Q: What is the target?

A: It is the alginate biosynthesis transcriptional regulatory protein AlgB from Desulfovibrionaceae, possibly just one domain of it.

Q: Here are the starting sequences.

Target: MAEPVVLVIDDEPQLRSNLRDCFEDYGFTVLTAICAEDALEMLLREKVDACTVDIRLPGMTGNEFIAKASRMRPQLKFVIYTGSWNYEIPGDLANAGVTPEEIFNKPCEDPEIIARTIERLIARGAAAPRH

Minibinder, 82 residues: SALVDELISRARRFLGRMRAAAEDEEGLRKHAEFLRQFDELVAQYRSGELTPEESFERLQQLFINMTFFYFKKQKALRRARQ

This is the structural model for those sequences.
């Protein structure tokens, strides 16, 4: 079975480091980006199964990233990792399949929960497009 | 604020987890330092010295610092035993 590839998009180095360490230990291959623009470029070059997305990014916001990336890669899965006061999912992103179960508040005291959520999302997508 | 109260509850539980895992001088010292900072922020929130939004932002940053120290320390301790 191919190892899942997860892209962590967050401009906070402490959180990026915590997620990378946890996700690698969980069995994911981890890629990182500090901004949405770099993440979009990586999607052109790399096979990526899921993203963790910080909503408050410099430049293009995480919401804008999810909207663009979901159109580029309809099977790409998203988890939101937010530090925003009173974040709510825009209606357009709900149509992209992002639900409250995929939203985590910074910091996560047990990042393995995020990894398990990603694993379930990837497994769901892999099962859906059968003959 | 329900959001600040939930963050306080989460951070306090994590402080307990940090204390339970602290086995050396650095771990014990850092736990005491984080606890002092935490208690001060909670007091400022409850007295109204900080608004709920200010309280949320400062508690969140403290909690981020706590998790970074904790996970980095646990990794270093595992490596030292190898």
């Amino acid at each position: 079975m191919a190892e899942p590839v997860v892209l962590v998009i967050d401009d906070e180095p402490q959180l990026r480091s915590n997620l990378r360490d946890c996700f690698e230990d969980y069995g994911f291959t981890v890629l990182t980006a500090i901004c949405a623009e770099d993440a979009l470029e990586m999607l052109l070059r790399e096979k990526v199964d899921a993203c963790t997305v910080d909503i408050r990014l410099p430049g293009m916001t995480g919401n804008e990233f999810i909207a663009k990336a979901s159109r580029m890669r309809p099977q790409l899965k998203f988890v939101i990792y937010t530090g925003s006061w009173n974040y709510e999912i825009p209606g357009d992103l709900a149509n992209a399949g992002v639900t409250p179960e995929e939203i985590f508040n910074k910091p996560c005291e047990d990042p393995e929960i995020i990894a398990r959520t990603i694993e379930r999302l990837i497994a769901r997508g892999a099962a859906a497009p059968r003959h | 604020s329900a959001l600040v109260d939930e963050l306080i509850s989460r951070a306090r539980r994590f402080l307990g987890r940090m204390r339970a895992a602290a086995e050396d001088e650095e771990g014990l010292r850092k736990h005491a330092e984080f606890l002092r900072q935490f208690d001060e922020l909670v007091a400022q929130y409850r007295s109204g010295e900080l608004t709920p939004e200010e309280s949320f932002e400062r508690l969140q940053q403290l909690f981020i610092n706590m998790t970074f120290f904790y996970f980095k320390k646990q990794k270093a301790l595992r490596r030292a035993r190898q």

Where do they meet?

A: The binder's first and third helices lie against target loops bearing Trp85, Pro107 and Glu109, and a target helix carrying Gln14, Leu15 and Asp21. The site mixes greasy surfaces with negative charges. All structures and binding effects here are computed, with none measured.

Q: What does Phe14Asn do in the binder's first helix?

A: Predicted affinity falls. The phenylalanine ring rests against the target's Glu109, whereas the smaller, polar asparagine finds no lasting partner. The binder shifts, and its Arg17 loses a hydrogen bond to that glutamate's backbone. The ring probably helps seat this helix.

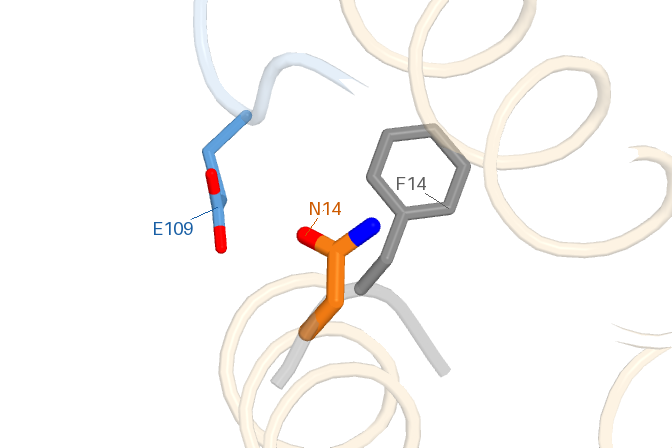
Phe14Asn beside Glu109, with the old side chain gray, the new one orange and target residues blue. Throughout, dashed lines are the polar contacts of just the one model drawn; the text follows the consensus of the predictions, so the two can differ.

Q: What about Arg10Phe with Gln61Lys, in the first and third helices?

A: The pair brings a large predicted loss, with no reliable placement of the binder. Arg10 normally forms a salt bridge with the target's Glu109 and a hydrogen bond to its Pro107 backbone, and a phenyl ring can do neither. Binder Gln61 only grazes the target's Gln14, so losing arginine is the likelier cause, though it is not tested alone.

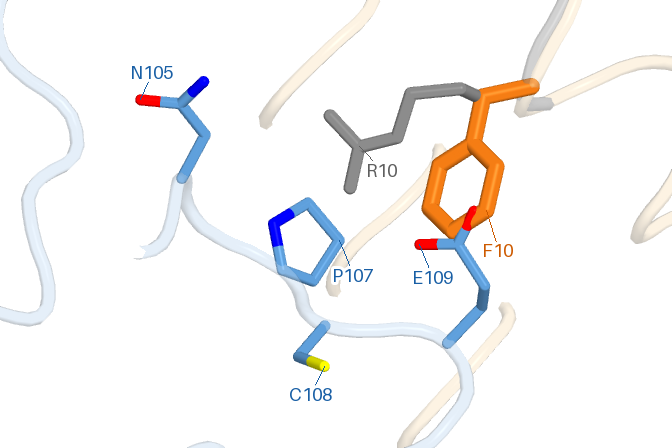
Arg10Phe near target Asn105, Pro107, Cys108 and Glu109, with the variant overlaid on the earlier design's pose.

Q: How does Leu7Ile fare with Phe34Tyr, in the first and second helices?

A: This variant is predicted to bind better, and both edits are kept. Leu7 has no stable contact, but isoleucine, branching nearer the backbone, meets the target's Trp85. Binder Glu6 and Arg10 also settle against that ring as Val4 leaves it, and binder Gln60 adds a hydrogen bond to the target's Gly83 backbone. Binder position 34 has no steady contact either way. That points toward isoleucine, without separating the edits.

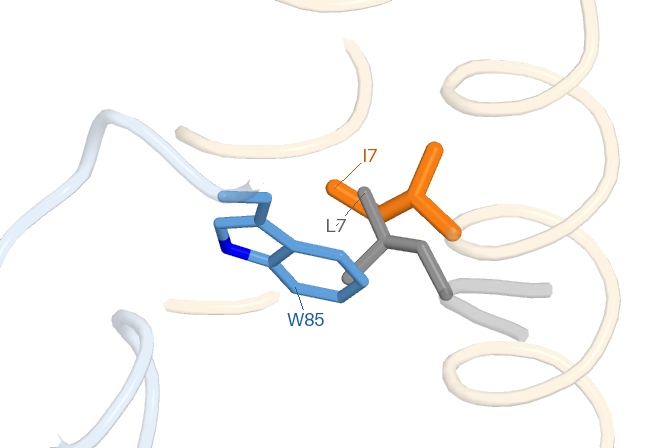
Leu7Ile beside the target's Trp85.

Q: And Ser1Asp, at the binder's tip?

A: Predicted binding is essentially unchanged, and serine stays. Neither side chain holds on to the target, so the added charge seems to have nothing to act on.

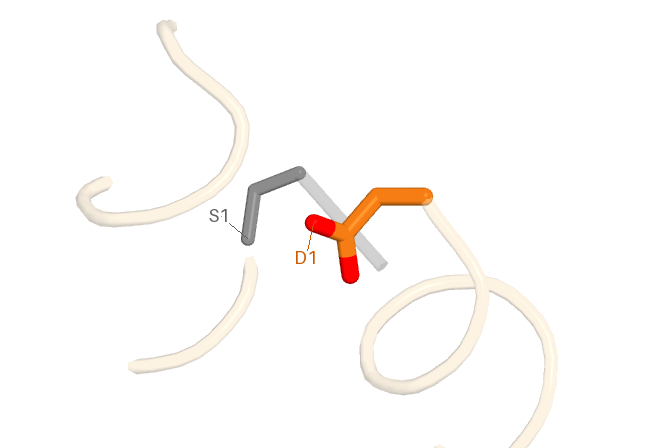
Ser1Asp, with no target residue near enough to draw.

Q: What happens with Ile7Met?

A: Predicted affinity falls sharply against the best design so far. Isoleucine sits against the target's Trp85, while methionine merely brushes its Lys106. Binder Glu6 and Arg10 leave the tryptophan too, although Val4 returns. Both side chains are hydrophobic, so shape appears to matter: a long, flexible chain does not replace a compact, branched one.

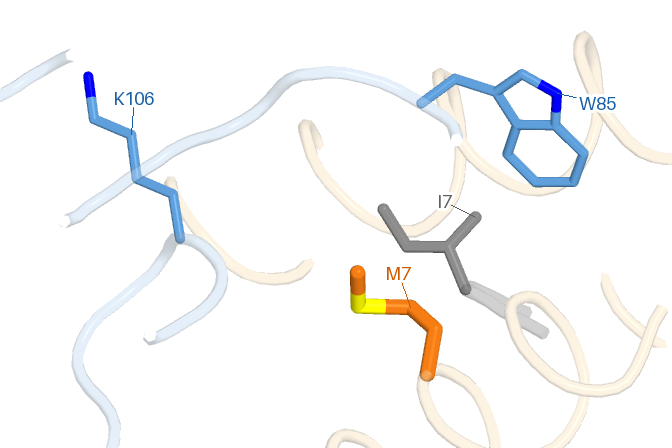
Ile7Met with the target's Trp85 and Lys106.

Q: What comes of Ile64Val and Lys75His, both in the third helix?

A: Together they are predicted to diminish binding. Valine still touches the target's Pro107, as isoleucine does. Lys75 by now only skims the target's Asp21 and Asp25, while histidine lies against the first and hydrogen-bonds to the second. These contacts don't explain the loss, though valine has less hydrophobic surface and histidine is usually uncharged.

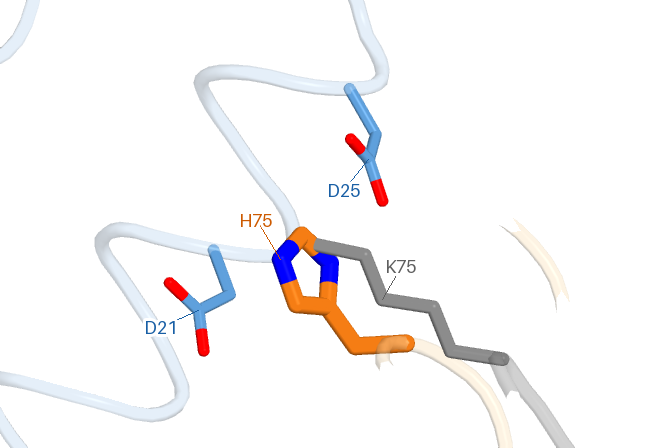
Lys75His near the target's Asp21 and Asp25.

Q: Does Arg19Glu, in the first helix, change anything?

A: The prediction stays about level, and the edit is not kept. Neither residue makes a lasting contact with the target, which may be why even a charge reversal is tolerated.

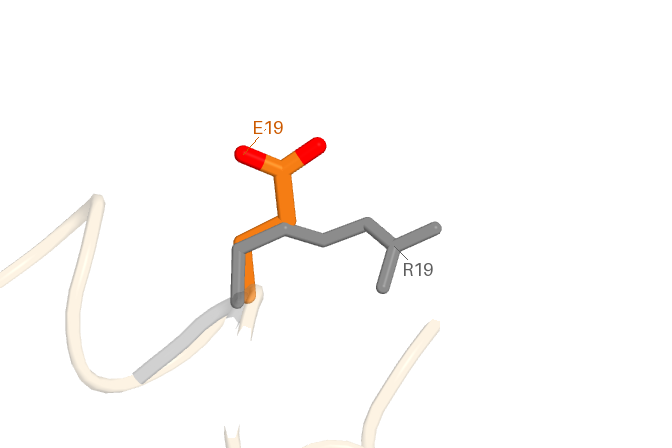
Arg19Glu, with no target residue within drawing range.

Q: How about Ile7Trp with Phe63Leu?

A: They are predicted to bind much worse. The bulky new tryptophan lies against the target's Asn105, Lys106 and Pro107 instead of Trp85, which also loses binder Glu6 and Arg10. In the third helix, leucine keeps phenylalanine's partners, the target's Pro107 and Glu109. The disruption around Trp85 echoes the methionine variant, but leucine may share the blame.

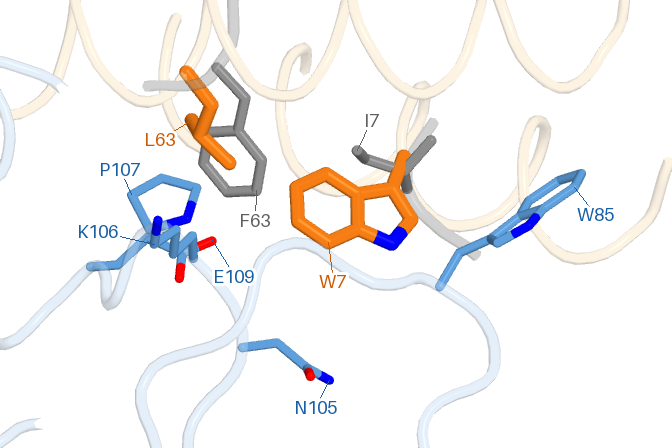
Phe63Leu and Ile7Trp amid target Trp85, Asn105, Lys106, Pro107 and Glu109.

Q: And Phe63Ile with Phe71Trp, along the third helix?

A: The result is a predicted loss. Isoleucine keeps the target's Pro107 but gives up Glu109. Phe71 touches the target's Glu109 and Pro111; tryptophan instead spans its Asp21, Cys22, Asp25, Pro111 and Glu112, hydrogen-bonding to the last. Meanwhile the binder moves, pulling its Glu6, Ile7 and Arg10 off Trp85. New contacts at one end apparently fail to repay those lost at the other.

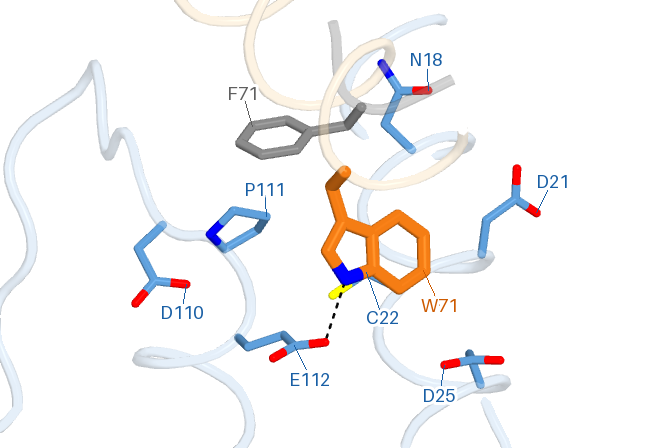
Phe71Trp among target Asn18, Asp21, Cys22, Asp25, Asp110, Pro111 and Glu112.

Q: What do Phe56Val and Thr67Phe do in that same helix?

A: Predicted affinity falls steeply. Phe56 leans on the target's Trp85, which the short valine no longer holds. Thr67 touches the target's Pro107, and phenylalanine adds its Asn18 and Glu109, but binder Phe71 loses Pro111. Removing one ring, crowding in another, or both could be responsible.

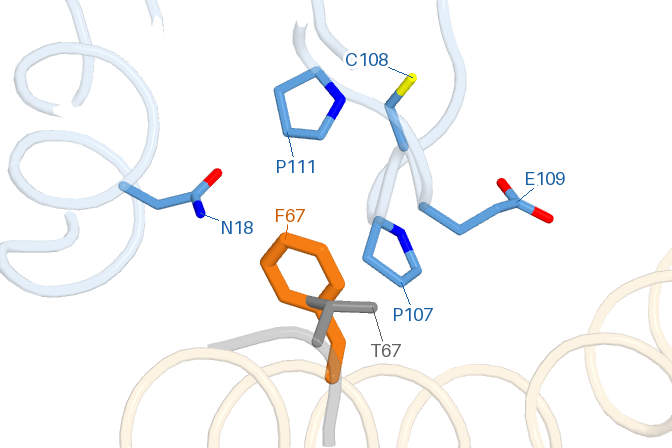
Thr67Phe near target Asn18, Pro107, Cys108, Glu109 and Pro111.

Q: What about Lys75Arg?

A: It is predicted to boost binding and is carried forward. Where lysine hardly reaches the target's Asp21 and Asp25, arginine forms salt bridges with both and rests against Asp21. Its longer reach and broad, charged guanidinium group plausibly suit two acids a helical turn apart. Binder Lys72 also gains a hydrogen bond to the target's Ser17 and a salt bridge with Asp21.

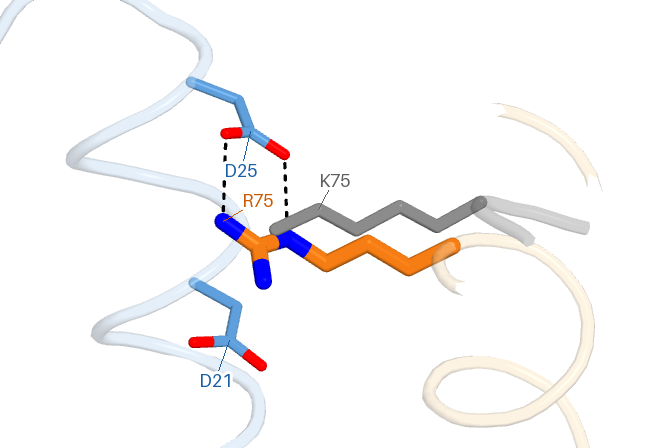
Lys75Arg with the target's Asp21 and Asp25.

Q: How do Arg10Met and Ile64Asp fare?

A: They give a large predicted loss, and the binder shifts. Methionine retains arginine's contact with the target's Trp85, but neither the hydrogen bond to Pro107 nor the salt bridge with Glu109. Ile64 lies against the target's Leu15 and Pro107; aspartate keeps the proline, drops the leucine and hydrogen-bonds to the target's Tyr81. Removing a charged anchor and putting charge in a greasy spot could each be costly.

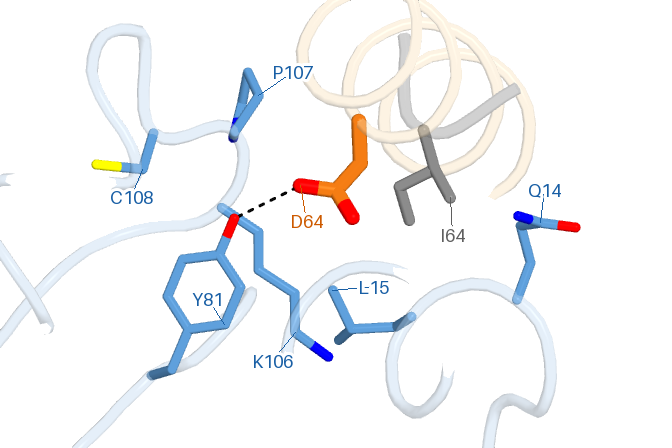
Ile64Asp amid target Gln14, Leu15, Tyr81, Lys106, Pro107 and Cys108.

Q: And Leu3Trp with Gln60His, in the first and third helices?

A: This pair is predicted to bind worse. Tryptophan touches the target's Trp85 and Asn86, just as leucine does. Gln60 hydrogen-bonds to the backbone of the target's Gly83 and Lys106, while histidine still touches Gly83 but bonds only to Lys106. A flexible amide may bridge the two loops more easily than a rigid ring, though neither edit is isolated.

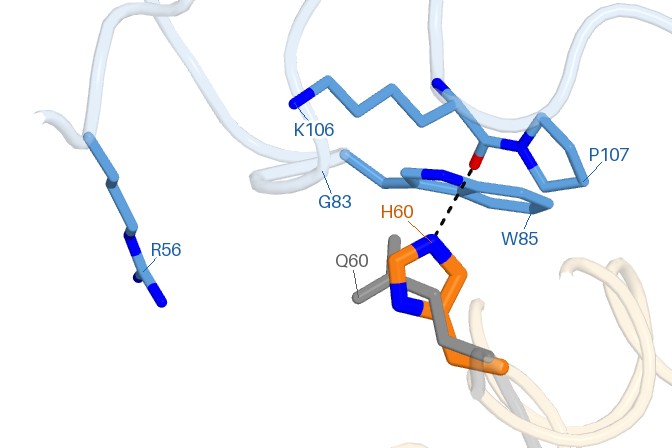
Gln60His near target Arg56, Gly83, Trp85, Lys106 and Pro107.

Q: What if Phe14Asn is paired with Phe71Lys?

A: A steep fall in affinity is predicted. Asparagine again loses the target's Glu109. Lysine trades Phe71's contacts with the target's Asn18, Glu109 and Pro111 for a salt bridge with Asp110. The binder repositions, and its Glu6 and Ile7 leave Trp85. Phe14Asn alone costs less in an earlier design, hinting that the second ring matters too.

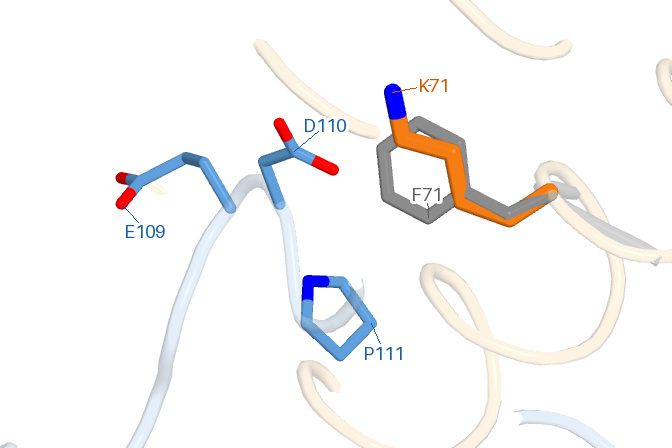
Phe71Lys near target Glu109, Asp110 and Pro111, with the old binder overlaid on the new pose.

Q: What comes of Phe68Leu with Lys72Asn, in the third helix?

A: Predicted affinity rises, making this the best design so far. Phe68 touches only the target's Gln14, whereas leucine nestles against its Gln14, Leu15 and Asn18. Asparagine gives up lysine's bonds to the target's Ser17 and Asp21, and binder Phe71 moves from Glu109 onto the target's Asp21 and Cys22. A snugger fit between the helices may outweigh the lost polar bonds, but the credit belongs to the pair.

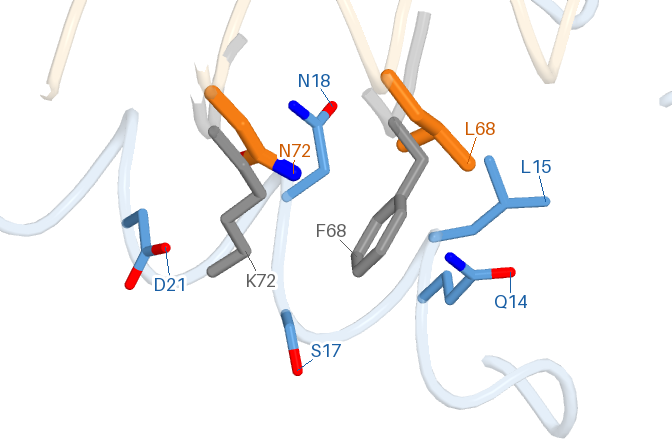
Phe68Leu and Lys72Asn beside target Gln14, Leu15, Ser17, Asn18 and Asp21.

Q: How about Gln60Met with Phe63Leu?

A: They are predicted to diminish binding greatly. Methionine touches the target's Lys106 and Pro107 but cannot make glutamine's backbone hydrogen bonds. Leucine again keeps the target's Pro107 and Glu109, while binder Ile7 loses Trp85 and Arg17 loses its salt bridge with Asp110. The missing hydrogen bonds are a plausible cause, although the smaller leucine may contribute.

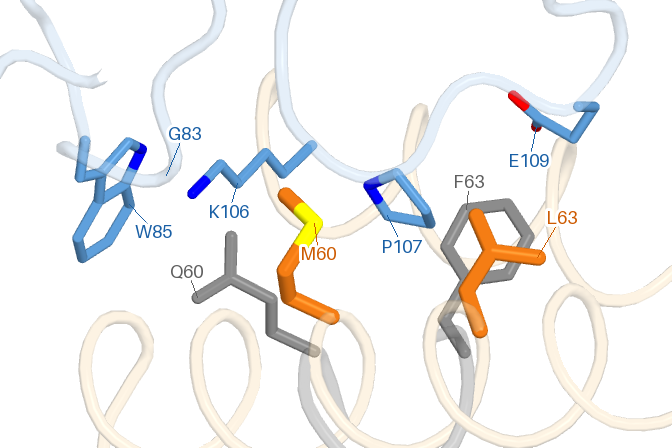
Gln60Met and Phe63Leu with target Gly83, Trp85, Lys106, Pro107 and Glu109.

Q: And Arg10Trp with Leu68His?

A: The predicted loss is large, and the binder's position becomes too uncertain to assign new contacts. Tryptophan lacks the charge arginine offers the target's Glu109, and histidine is more polar than the leucine lying against the target's Gln14, Leu15 and Asn18. Either could hurt.

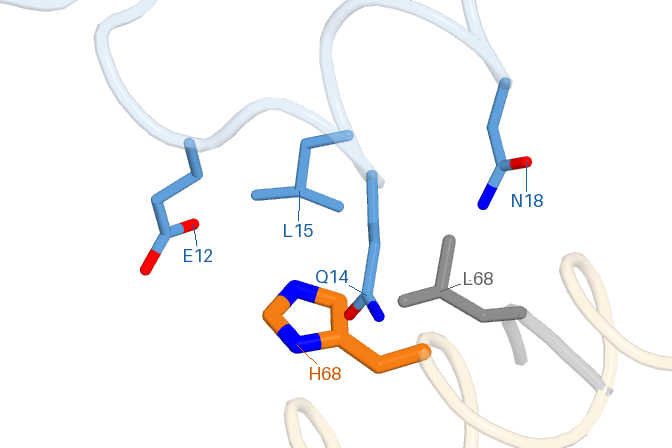
Leu68His near target Glu12, Gln14, Leu15 and Asn18.

Q: What happens with Arg17Tyr and Phe56Leu?

A: This variant is predicted to bind far worse. Tyrosine loses arginine's salt bridge with the target's Asp110 and finds no steady replacement. Leucine only grazes the target's Trp85, where phenylalanine sits firmly. Farther away, binder Phe71 loses the target's Asp21 and Cys22, and binder Arg79 its salt bridge with Asp25, so the damage seems to spread along the interface.

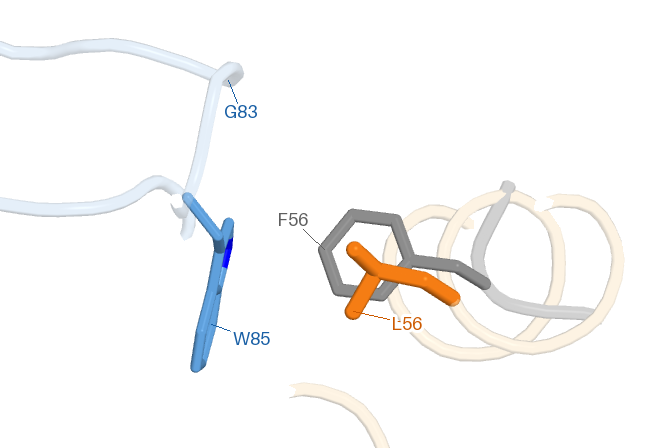
Phe56Leu near the target's Gly83 and Trp85.

Q: Which design is best overall?

A: The one carrying Leu7Ile, Phe34Tyr, Phe68Leu, Lys72Asn and Lys75Arg. It is predicted to bind far better than the start, with a confidently modelled interface.

Its sequence is: SALVDEIISRARRFLGRMRAAAEDEEGLRKHAEYLRQFDELVAQYRSGELTPEESFERLQQLFINMTLFYFNKQRALRRARQ

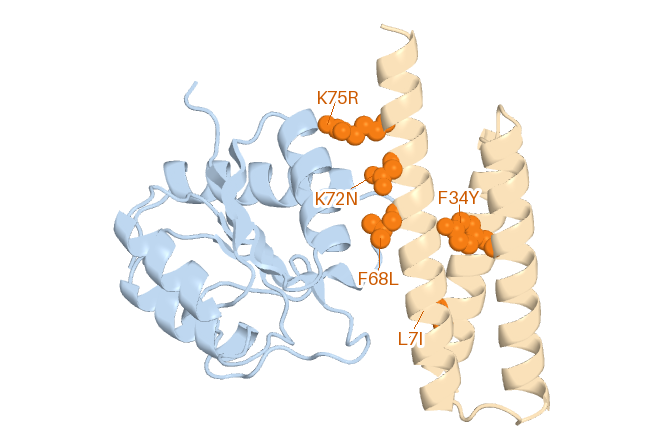
The final complex, with the target pale blue, the binder pale orange and side chains that differ from the start as orange spheres.

Q: So what does this target want from a binder?

A: The predictions favor covering the target's Trp85 with a compact, branched Ile7 and an aromatic Phe56. They favor hydrophobic binder residues Phe63 and Ile64 over the target's Pro107, Phe14 against its Glu109, and Leu68 and Phe71 along the target helix from Gln14 to Cys22. Binder Gln60 supplies an amide that bridges the backbone of the target's Gly83 and Lys106.

The target's acids are best met by arginines: binder Arg10 for Glu109, Arg17 for Asp110, and Arg75 for Asp21 and Asp25, supported by Arg79. Binder positions 1 and 19 tolerate the changes tried.

The predictions disfavor long or bulky replacements at binder position 7, shrinking the rings at 14, 56 or 63, placing charge at 64, and replacing Arg10 or Gln60. Much of that evidence comes from paired edits, so the single-edit results at 7, 14 and 75 are the firmest. Added bulk is best avoided where it pulls the binder off Trp85, even if it brings new contacts elsewhere.